# Mutating a nanobody at its interface with a Cellulomonas STAS domain

The starting design is a nanobody (VHH) that lies against a largely helical face of its target, a STAS domain-containing protein from Cellulomonas.

Target sequence: MSAHDETLDDSPGGQLLVDDADPTTLVATGEIDVFVVEGLAEHVGAPRTDTGRRLAAEGVRTVDVSGAEYVDSGFIGLVASLAAAAAPDRVRVRGASGQVSDVLTLTGLDSLVELV

Starting nanobody: EVQLVESGGGLVQTGGSLRLSCTASGSTSNTLVMGWYRQVPGTQYELVAGILILDIIEYEDSVKGRFTISRDNAKNTLYLQMNSLKPEDTGMYYCAGLYRDDPPWSWGQGTQVTVSS

Structure prediction before any mutation:
Amino acid sequence: MSAHDETLDDSPGGQLLVDDADPTTLVATGEIDVFVVEGLAEHVGAPRTDTGRRLAAEGVRTVDVSGAEYVDSGFIGLVASLAAAAAPDRVRVRGASGQVSDVLTLTGLDSLVELV
Amino acid sequence: EVQLVESGGGLVQTGGSLRLSCTASGSTSNTLVMGWYRQVPGTQYELVAGILILDIIEYEDSVKGRFTISRDNAKNTLYLQMNSLKPEDTGMYYCAGLYRDDPPWSWGQGTQVTVSS
Repeated sequence: MSAHDETLDDSPGGQLLVDDADPTTLVATGEIDVFVVEGLAEHVGAPRTDTGRRLAAEGVRTVDVSGAEYVDSGFIGLVASLAAAAAPDRVRVRGASGQVSDVLTLTGLDSLVELV
Repeated sequence: EVQLVESGGGLVQTGGSLRLSCTASGSTSNTLVMGWYRQVPGTQYELVAGILILDIIEYEDSVKGRFTISRDNAKNTLYLQMNSLKPEDTGMYYCAGLYRDDPPWSWGQGTQVTVSS
């Protein structure tokens, strides 16, 4: 039986976009995996591996993860790349909790960025 | 605190090679990031090559395939091998690092690279 309950319970996955109201802030919601990061790369017009550097050049200095439920190494690599390119300015990560906070600590990203 | 000292810059002809070295001293046991930045006159600093957390290695697009970053942890030394040099590679090259227990960034004094036609 394939026709019953055609409603999807969750959104199409995570989202990662620069905030229209505050273009210095990258906003993460939901589950951030490699496909979500690749979608951001396509939006900014850069290869995935260059996206963090591109965002830093455009002035992004805050990553809001208050709506994020899960992040993987692709997201961590993006933020690390952003932070390295922003130097000597310091990137802020806002709203980390749960799995996201654990991954920031495990990878050392919590020392590279300012947690707010 | 960490001090960084660069060496290996100089004058070289187009197509030549240079190897930059950056030796770190002080509290270096918790290195998170090390990289080479350059300043082209009239512009901001740009990351040329870096070794980031999770051993992510990044290169600026114009140097890919020509430059190689490497690290010797026993000597606390970061290297940048620069091959096939072009006049547009001319600039002041800085070593920079971020250490878990000593934010903010540590920066060297820089080493000049000049590529002549």

Numbering is sequential along each chain and follows no antibody scheme. Structures and outcomes are computed, not measured: each effect comes from comparing how predicted interfaces are rated.

The binder's CDR2 covers target I76, G77, A80, S81 and A84 and reaches T107 and L109. CDR1 and CDR3 meet around target L112, while binder W105 and W107 rest against target A87. Salt bridges join binder D61 to target R53 and binder R100 to target D110. Each step mutates the baseline, the best design so far.

## 1. L54→A

Binder L54, in CDR2, lies against target I76 and T107. With alanine here the design ranks far worse, and the baseline stands. The variant cannot be placed reliably on the target, so the loss of leucine's hydrophobic bulk is only a plausible cause.

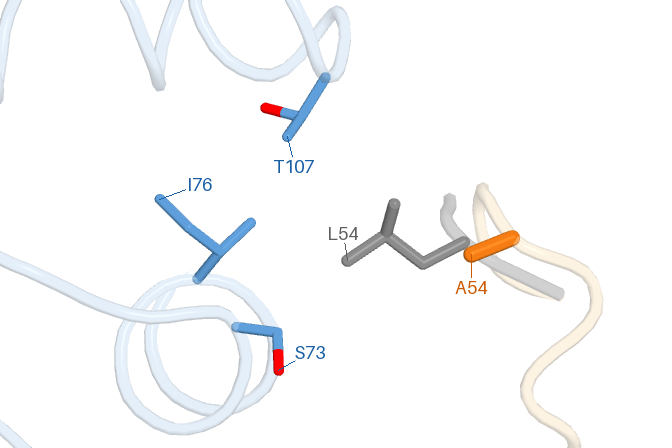
L54→A overlaid on the earlier pose, with the old side chain gray, the new one orange, and target S73, I76 and T107 blue. These views use one predicted model apiece and draw its polar contacts as dashes; some don't hold up in repeat predictions, and the text doesn't count them.

## 2. L98→K

Lysine replaces CDR3 residue L98, which touches target L112. The variant ranks far better and becomes the baseline. K98 keeps that contact and hydrogen-bonds to the backbone of target S111, while binder E58 gains a salt bridge to target R53. Lysine probably suits the site because its hydrocarbon stem covers L112 while its amine reaches further.

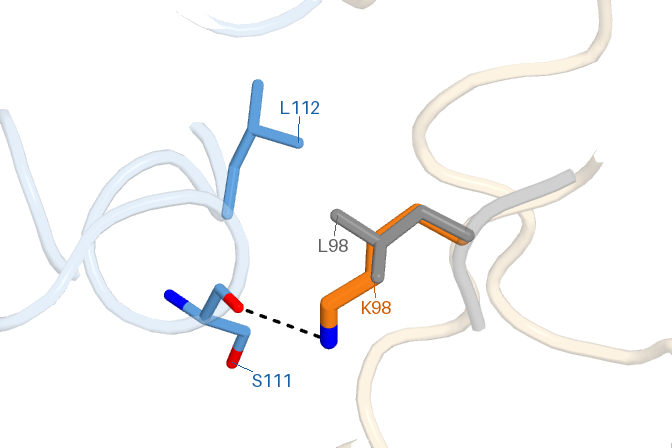
L98→K beside target S111 and L112.

## 3. L52→Q

In CDR2, L52 covers target A80, S81 and A84. Glutamine ranks far worse and is dropped. It only grazes the two alanines, and the bridge from binder E58 to target R53 disappears. A polar amide seems a poor partner for this patch of methyl groups.

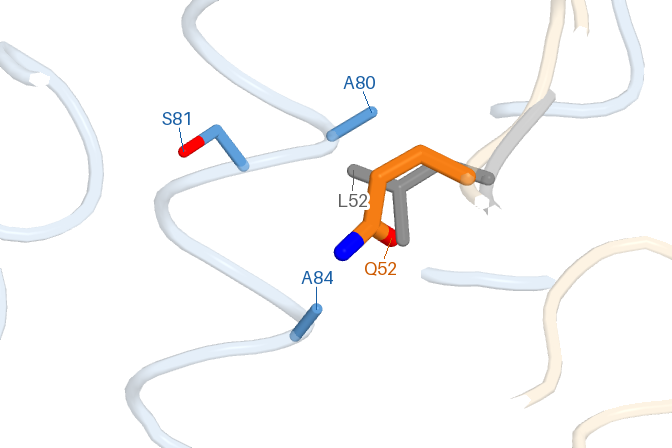
L52→Q beside target A80, S81 and A84.

## 4. I53→W

Binder I53, a CDR2 residue touching target A80 and L109, becomes tryptophan. The result ranks far worse, so isoleucine stays. No dependable arrangement of the complex emerges; the indole may be too large for the space.

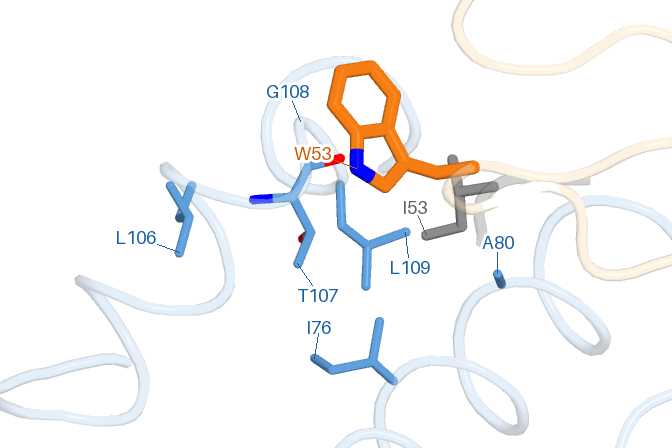
I53→W among target I76, A80, L106, T107, G108 and L109.

## 5. E58→D

CDR2 residue E58 forms a salt bridge with target R53, and both touches and hydrogen-bonds to target S81. Shortened to aspartate, it ranks better and is carried forward.

D58 keeps both polar bonds. Binder L32 now meets target L112, and framework L47 lies against target R53 and hydrogen-bonds to it through its backbone. That arginine loses its bridge to binder D61 but also escapes the like charge of binder K64. The shorter acid may let the surrounding surfaces fit more closely.

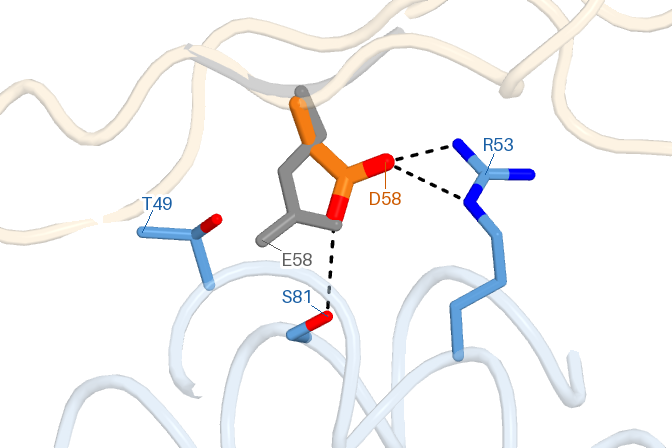
E58→D beside target T49, R53 and S81.

## 6. P103→S

Serine replaces P103, a CDR3 residue with no consistent target contact. The ranking is essentially unchanged, and proline is kept. Serine likewise finds no partner. Binder L32 loses target L112 and binder R100 loses its bridge to target D110, suggesting that neither interaction is decisive here.

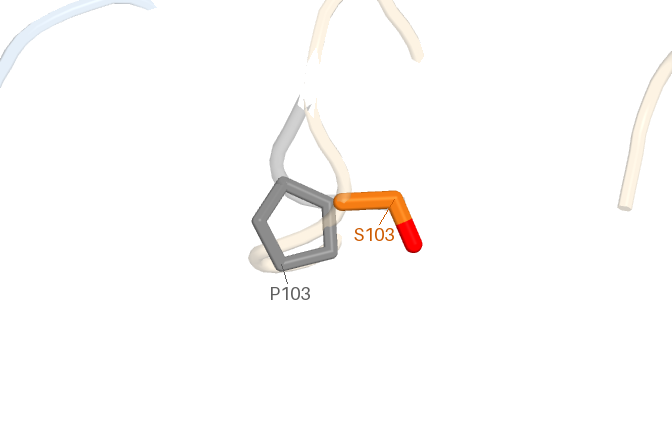
P103→S, with no target residue near enough to draw.

## 7. K98→F and P104→E

Two CDR3 residues change: K98, which engages target S111 and L112, and P104, which has no lasting contact. Together the mutations rank better, and both enter the baseline.

F98 gives up the hydrogen bond but lies against target R90, S111 and L112, and binder W105 gains target P88. E104 has no regular partner. The ring's broad surface is a plausible cause, although this step cannot separate the two mutations.

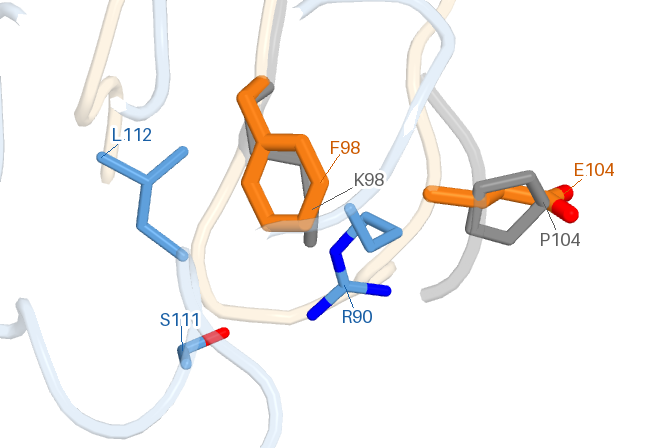
K98→F and P104→E, with target R90, S111 and L112.

## 8. L52→N

Binder L52, still over target A80, S81 and A84, becomes asparagine. This ranks far worse and is discarded. Of the three contacts, only A80 remains. Binder I53 gains target T107, but binder L32 leaves target S111 and L112, and binder L47 loses its hydrogen bond. As with glutamine, a polar group appears ill-suited to this nonpolar patch.

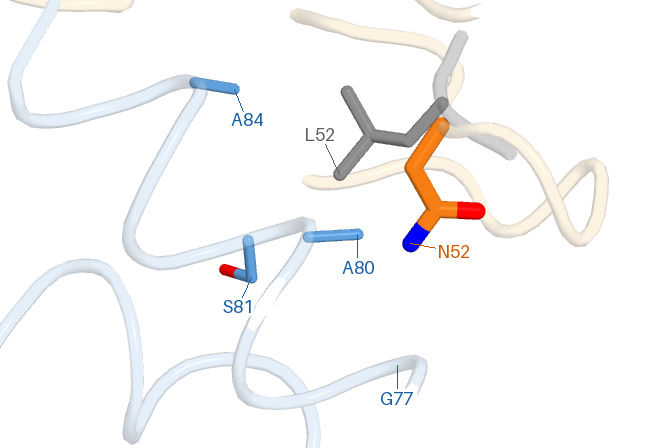
L52→N beside target G77, A80, S81 and A84.

## 9. L54→H and W105→Q

Binder L54 touches target S73 and I76, while W105 in CDR3 spans target A84, A87, P88 and L112. With histidine and glutamine in their places, the design ranks far worse, and neither is kept. Its position on the target is uncertain. Both mutations make hydrophobic contact points more polar, and either could be responsible.

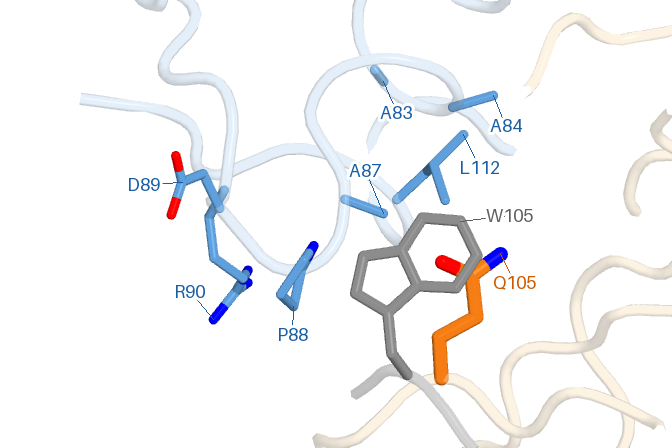
W105→Q among target A83, A84, A87, P88, D89, R90 and L112.

## 10. F98→L

Binder F98, against target R90, S111 and L112, reverts to leucine. The reversion ranks far worse, so phenylalanine remains. Leucine reaches only L112, and binder W105 loses target P88. Because E104 is unchanged, this isolates phenylalanine's advantage over leucine. Reach may be what matters, since both lysine and phenylalanine extend to target S111.

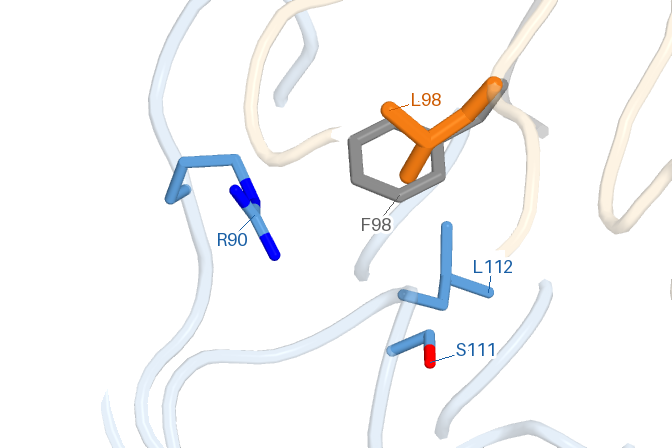
F98→L beside target R90, S111 and L112.

## 11. W105→I

Isoleucine replaces binder W105, which covers target A84, A87, P88 and L112. The variant ranks far worse and is set aside. The prediction gives no trustworthy placement. Hydrophobicity alone appears insufficient here, and the breadth of the indole may be needed.

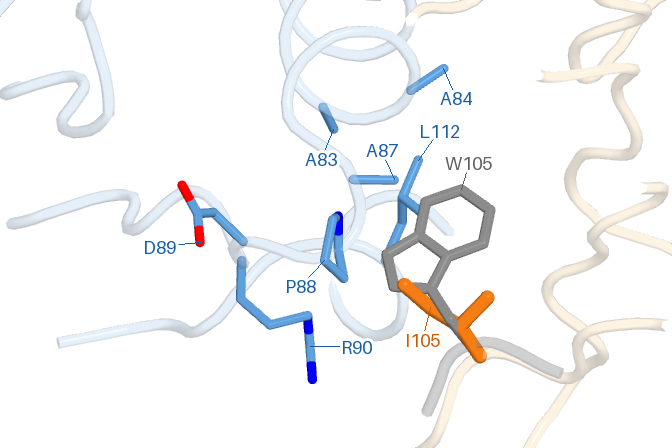
W105→I overlaid on the earlier pose, near target A84, A87, P88 and L112.

## 12. Y59→L

CDR2 residue Y59 only brushes target D50 and R53. Leucine ranks about level with it, leaving the baseline as it is. L59 is equally peripheral, which may explain the tolerance. Binder L52 loses target A84 and binder L54 loses target S73 and I76; the contacts do not explain why this costs so little.

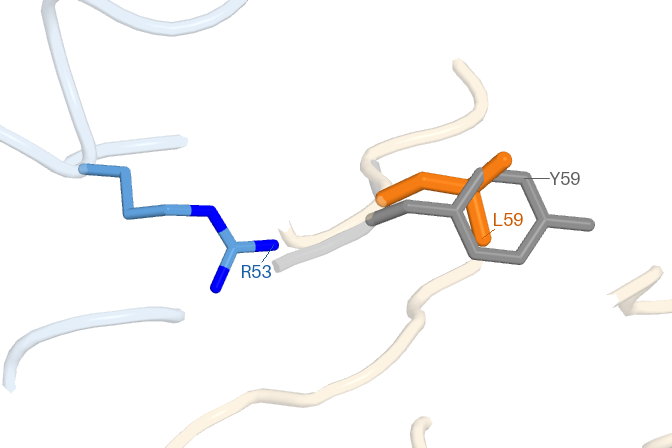
Y59→L beside target R53.

## 13. D58→K

This mutation reverses the charge of binder D58, the partner of target R53 and S81. It ranks far worse, and aspartate is retained. The nanobody adopts a different pose, with K58 just skimming target D110 and S111. Replacing attraction to R53 with repulsion probably disfavors the earlier arrangement.

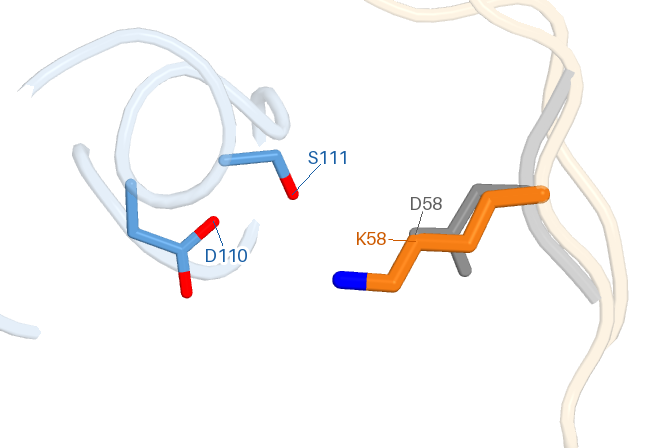
D58→K with the old binder overlaid on the new pose, near target D110 and S111.

## 14. V33→E

In CDR1, V33 rests against target L112. Glutamate at this position ranks far worse and is not adopted. The complex is too uncertain for contacts to be read, but burying a charge beside a leucine is likely to be costly.

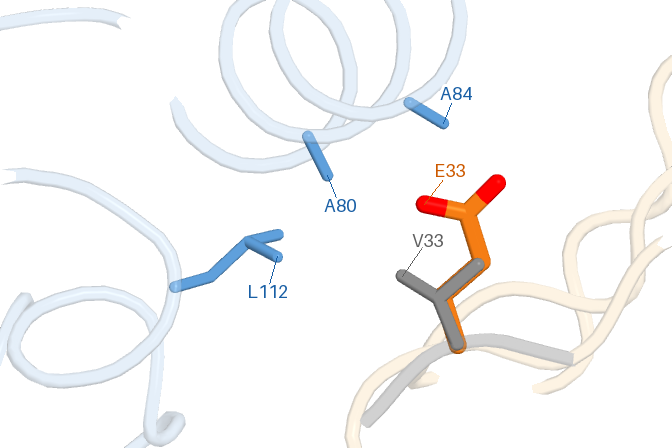
V33→E overlaid on the earlier pose, near target A80, A84 and L112.

## 15. I53→Y

Tyrosine replaces binder I53, which now touches target I76, A80 and L109. The design ranks far worse, and the baseline holds. Y53 keeps target I76 and gains T107 but loses A80 and L109. Binder L32 leaves target S111 and L112, polar bonds to target R53 rearrange, and binder D58 approaches the like-charged target D50. Taken with tryptophan, this suggests that large rings fit poorly here.

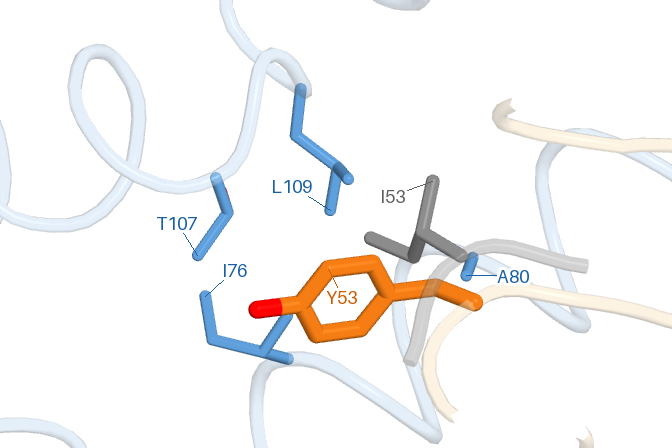
I53→Y beside target I76, A80, T107 and L109.

## 16. Y59→V and R100→N

Binder Y59 lies at the fringe of target D50 and R53. R100, in CDR3, bridges to target D110 and hydrogen-bonds with target T105 and S111. The double mutant ranks far worse and is dropped.

V59 grazes target R53, N100 bonds only to target S111, and binder L32, I53 and L54 lose some packing. Since position 59 tolerates leucine, losing arginine's reach and charge is the likelier cause, though neither mutation is tested alone.

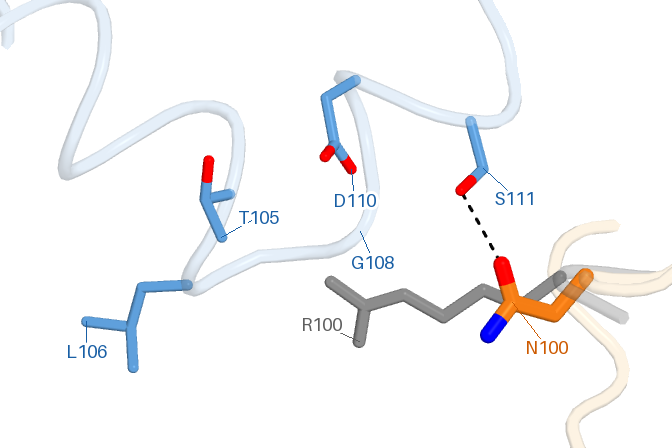
R100→N beside target T105, L106, G108, D110 and S111.

## 17. Y59→Q and F98→I

Glutamine replaces the peripheral binder Y59, and isoleucine replaces F98 over target R90, S111 and L112. The pair ranks far worse, so neither is carried forward. The Q59 backbone hydrogen-bonds to target R53, while binder L47 loses target R53 and A85. I98 keeps target R90 and L112 but, like leucine, misses S111. Either disturbance could account for the decline.

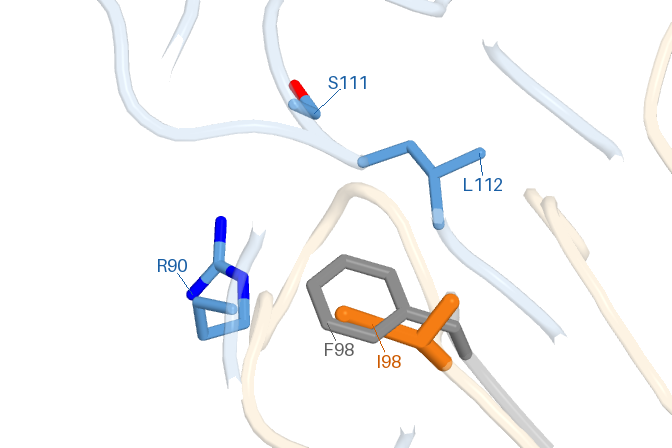
F98→I beside target R90, S111 and L112.

## 18. L32→G

CDR1 residue L32 lies across target G108, S111 and L112. Removing its side chain makes the design rank worse, and leucine stays. Glycine holds no stable contact. Binder L52 loses target A84, binder L54 shifts from target S73 and I76 to T107, and binder R100 settles against target S111. Lost packing and a more flexible loop may both contribute.

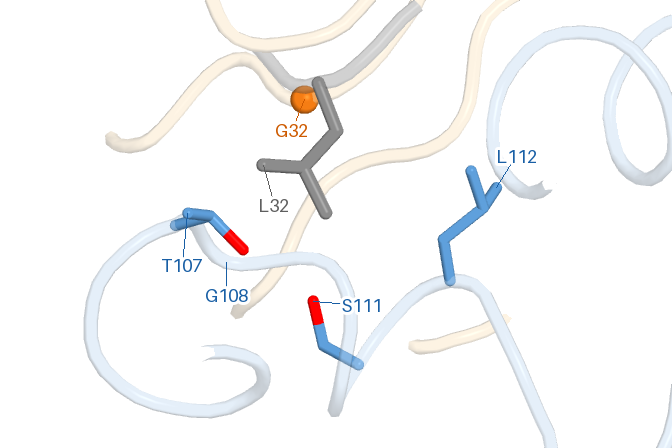
L32→G beside target T107, G108, S111 and L112.

## The best design and what the target favors

The best design is that of step 7, which carries E58→D, L98→F and P104→E relative to the start. It ranks far better than the starting nanobody, and its interface is predicted with confidence.

Final nanobody: EVQLVESGGGLVQTGGSLRLSCTASGSTSNTLVMGWYRQVPGTQYELVAGILILDIIDYEDSVKGRFTISRDNAKNTLYLQMNSLKPEDTGMYYCAGFYRDDPEWSWGQGTQVTVSS

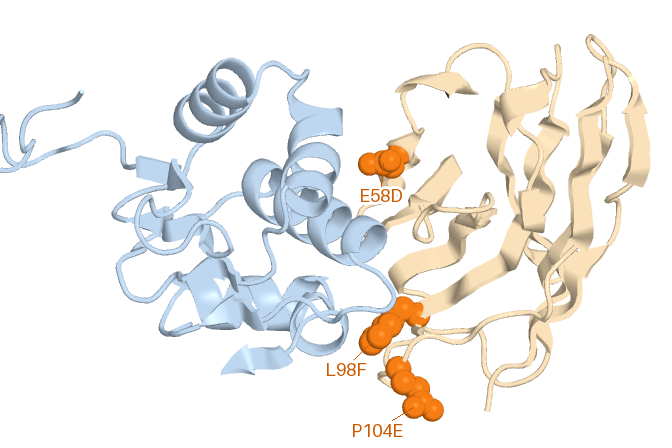
The final complex, with the target pale blue, the binder pale orange, and side chains that differ from the start as orange spheres.

The predictions favor medium-sized aliphatic side chains at binder positions 52, 53 and 54, facing the target surface from S73 to A84. Amides at 52, large aromatics at 53 and alanine at 54 all rank far worse.

Around target L112, they favor nonpolar L32 and V33, a broad tryptophan at 105, and a side chain at 98 that also reaches target S111, as phenylalanine and lysine do. Glycine at 32, an acid at 33, leucine at 98 and isoleucine at 105 are disfavored.

At the polar edges, the predictions prefer an acid at binder 58, particularly aspartate, facing target R53 and S81, and probably arginine at 100, facing target T105, D110 and S111. Binder positions 59 and 103 each tolerate the single mutation tried, without gain. For predicted binding, the main changes to avoid are a positive charge at 58 and added polarity or poorly matched size in the hydrophobic patches.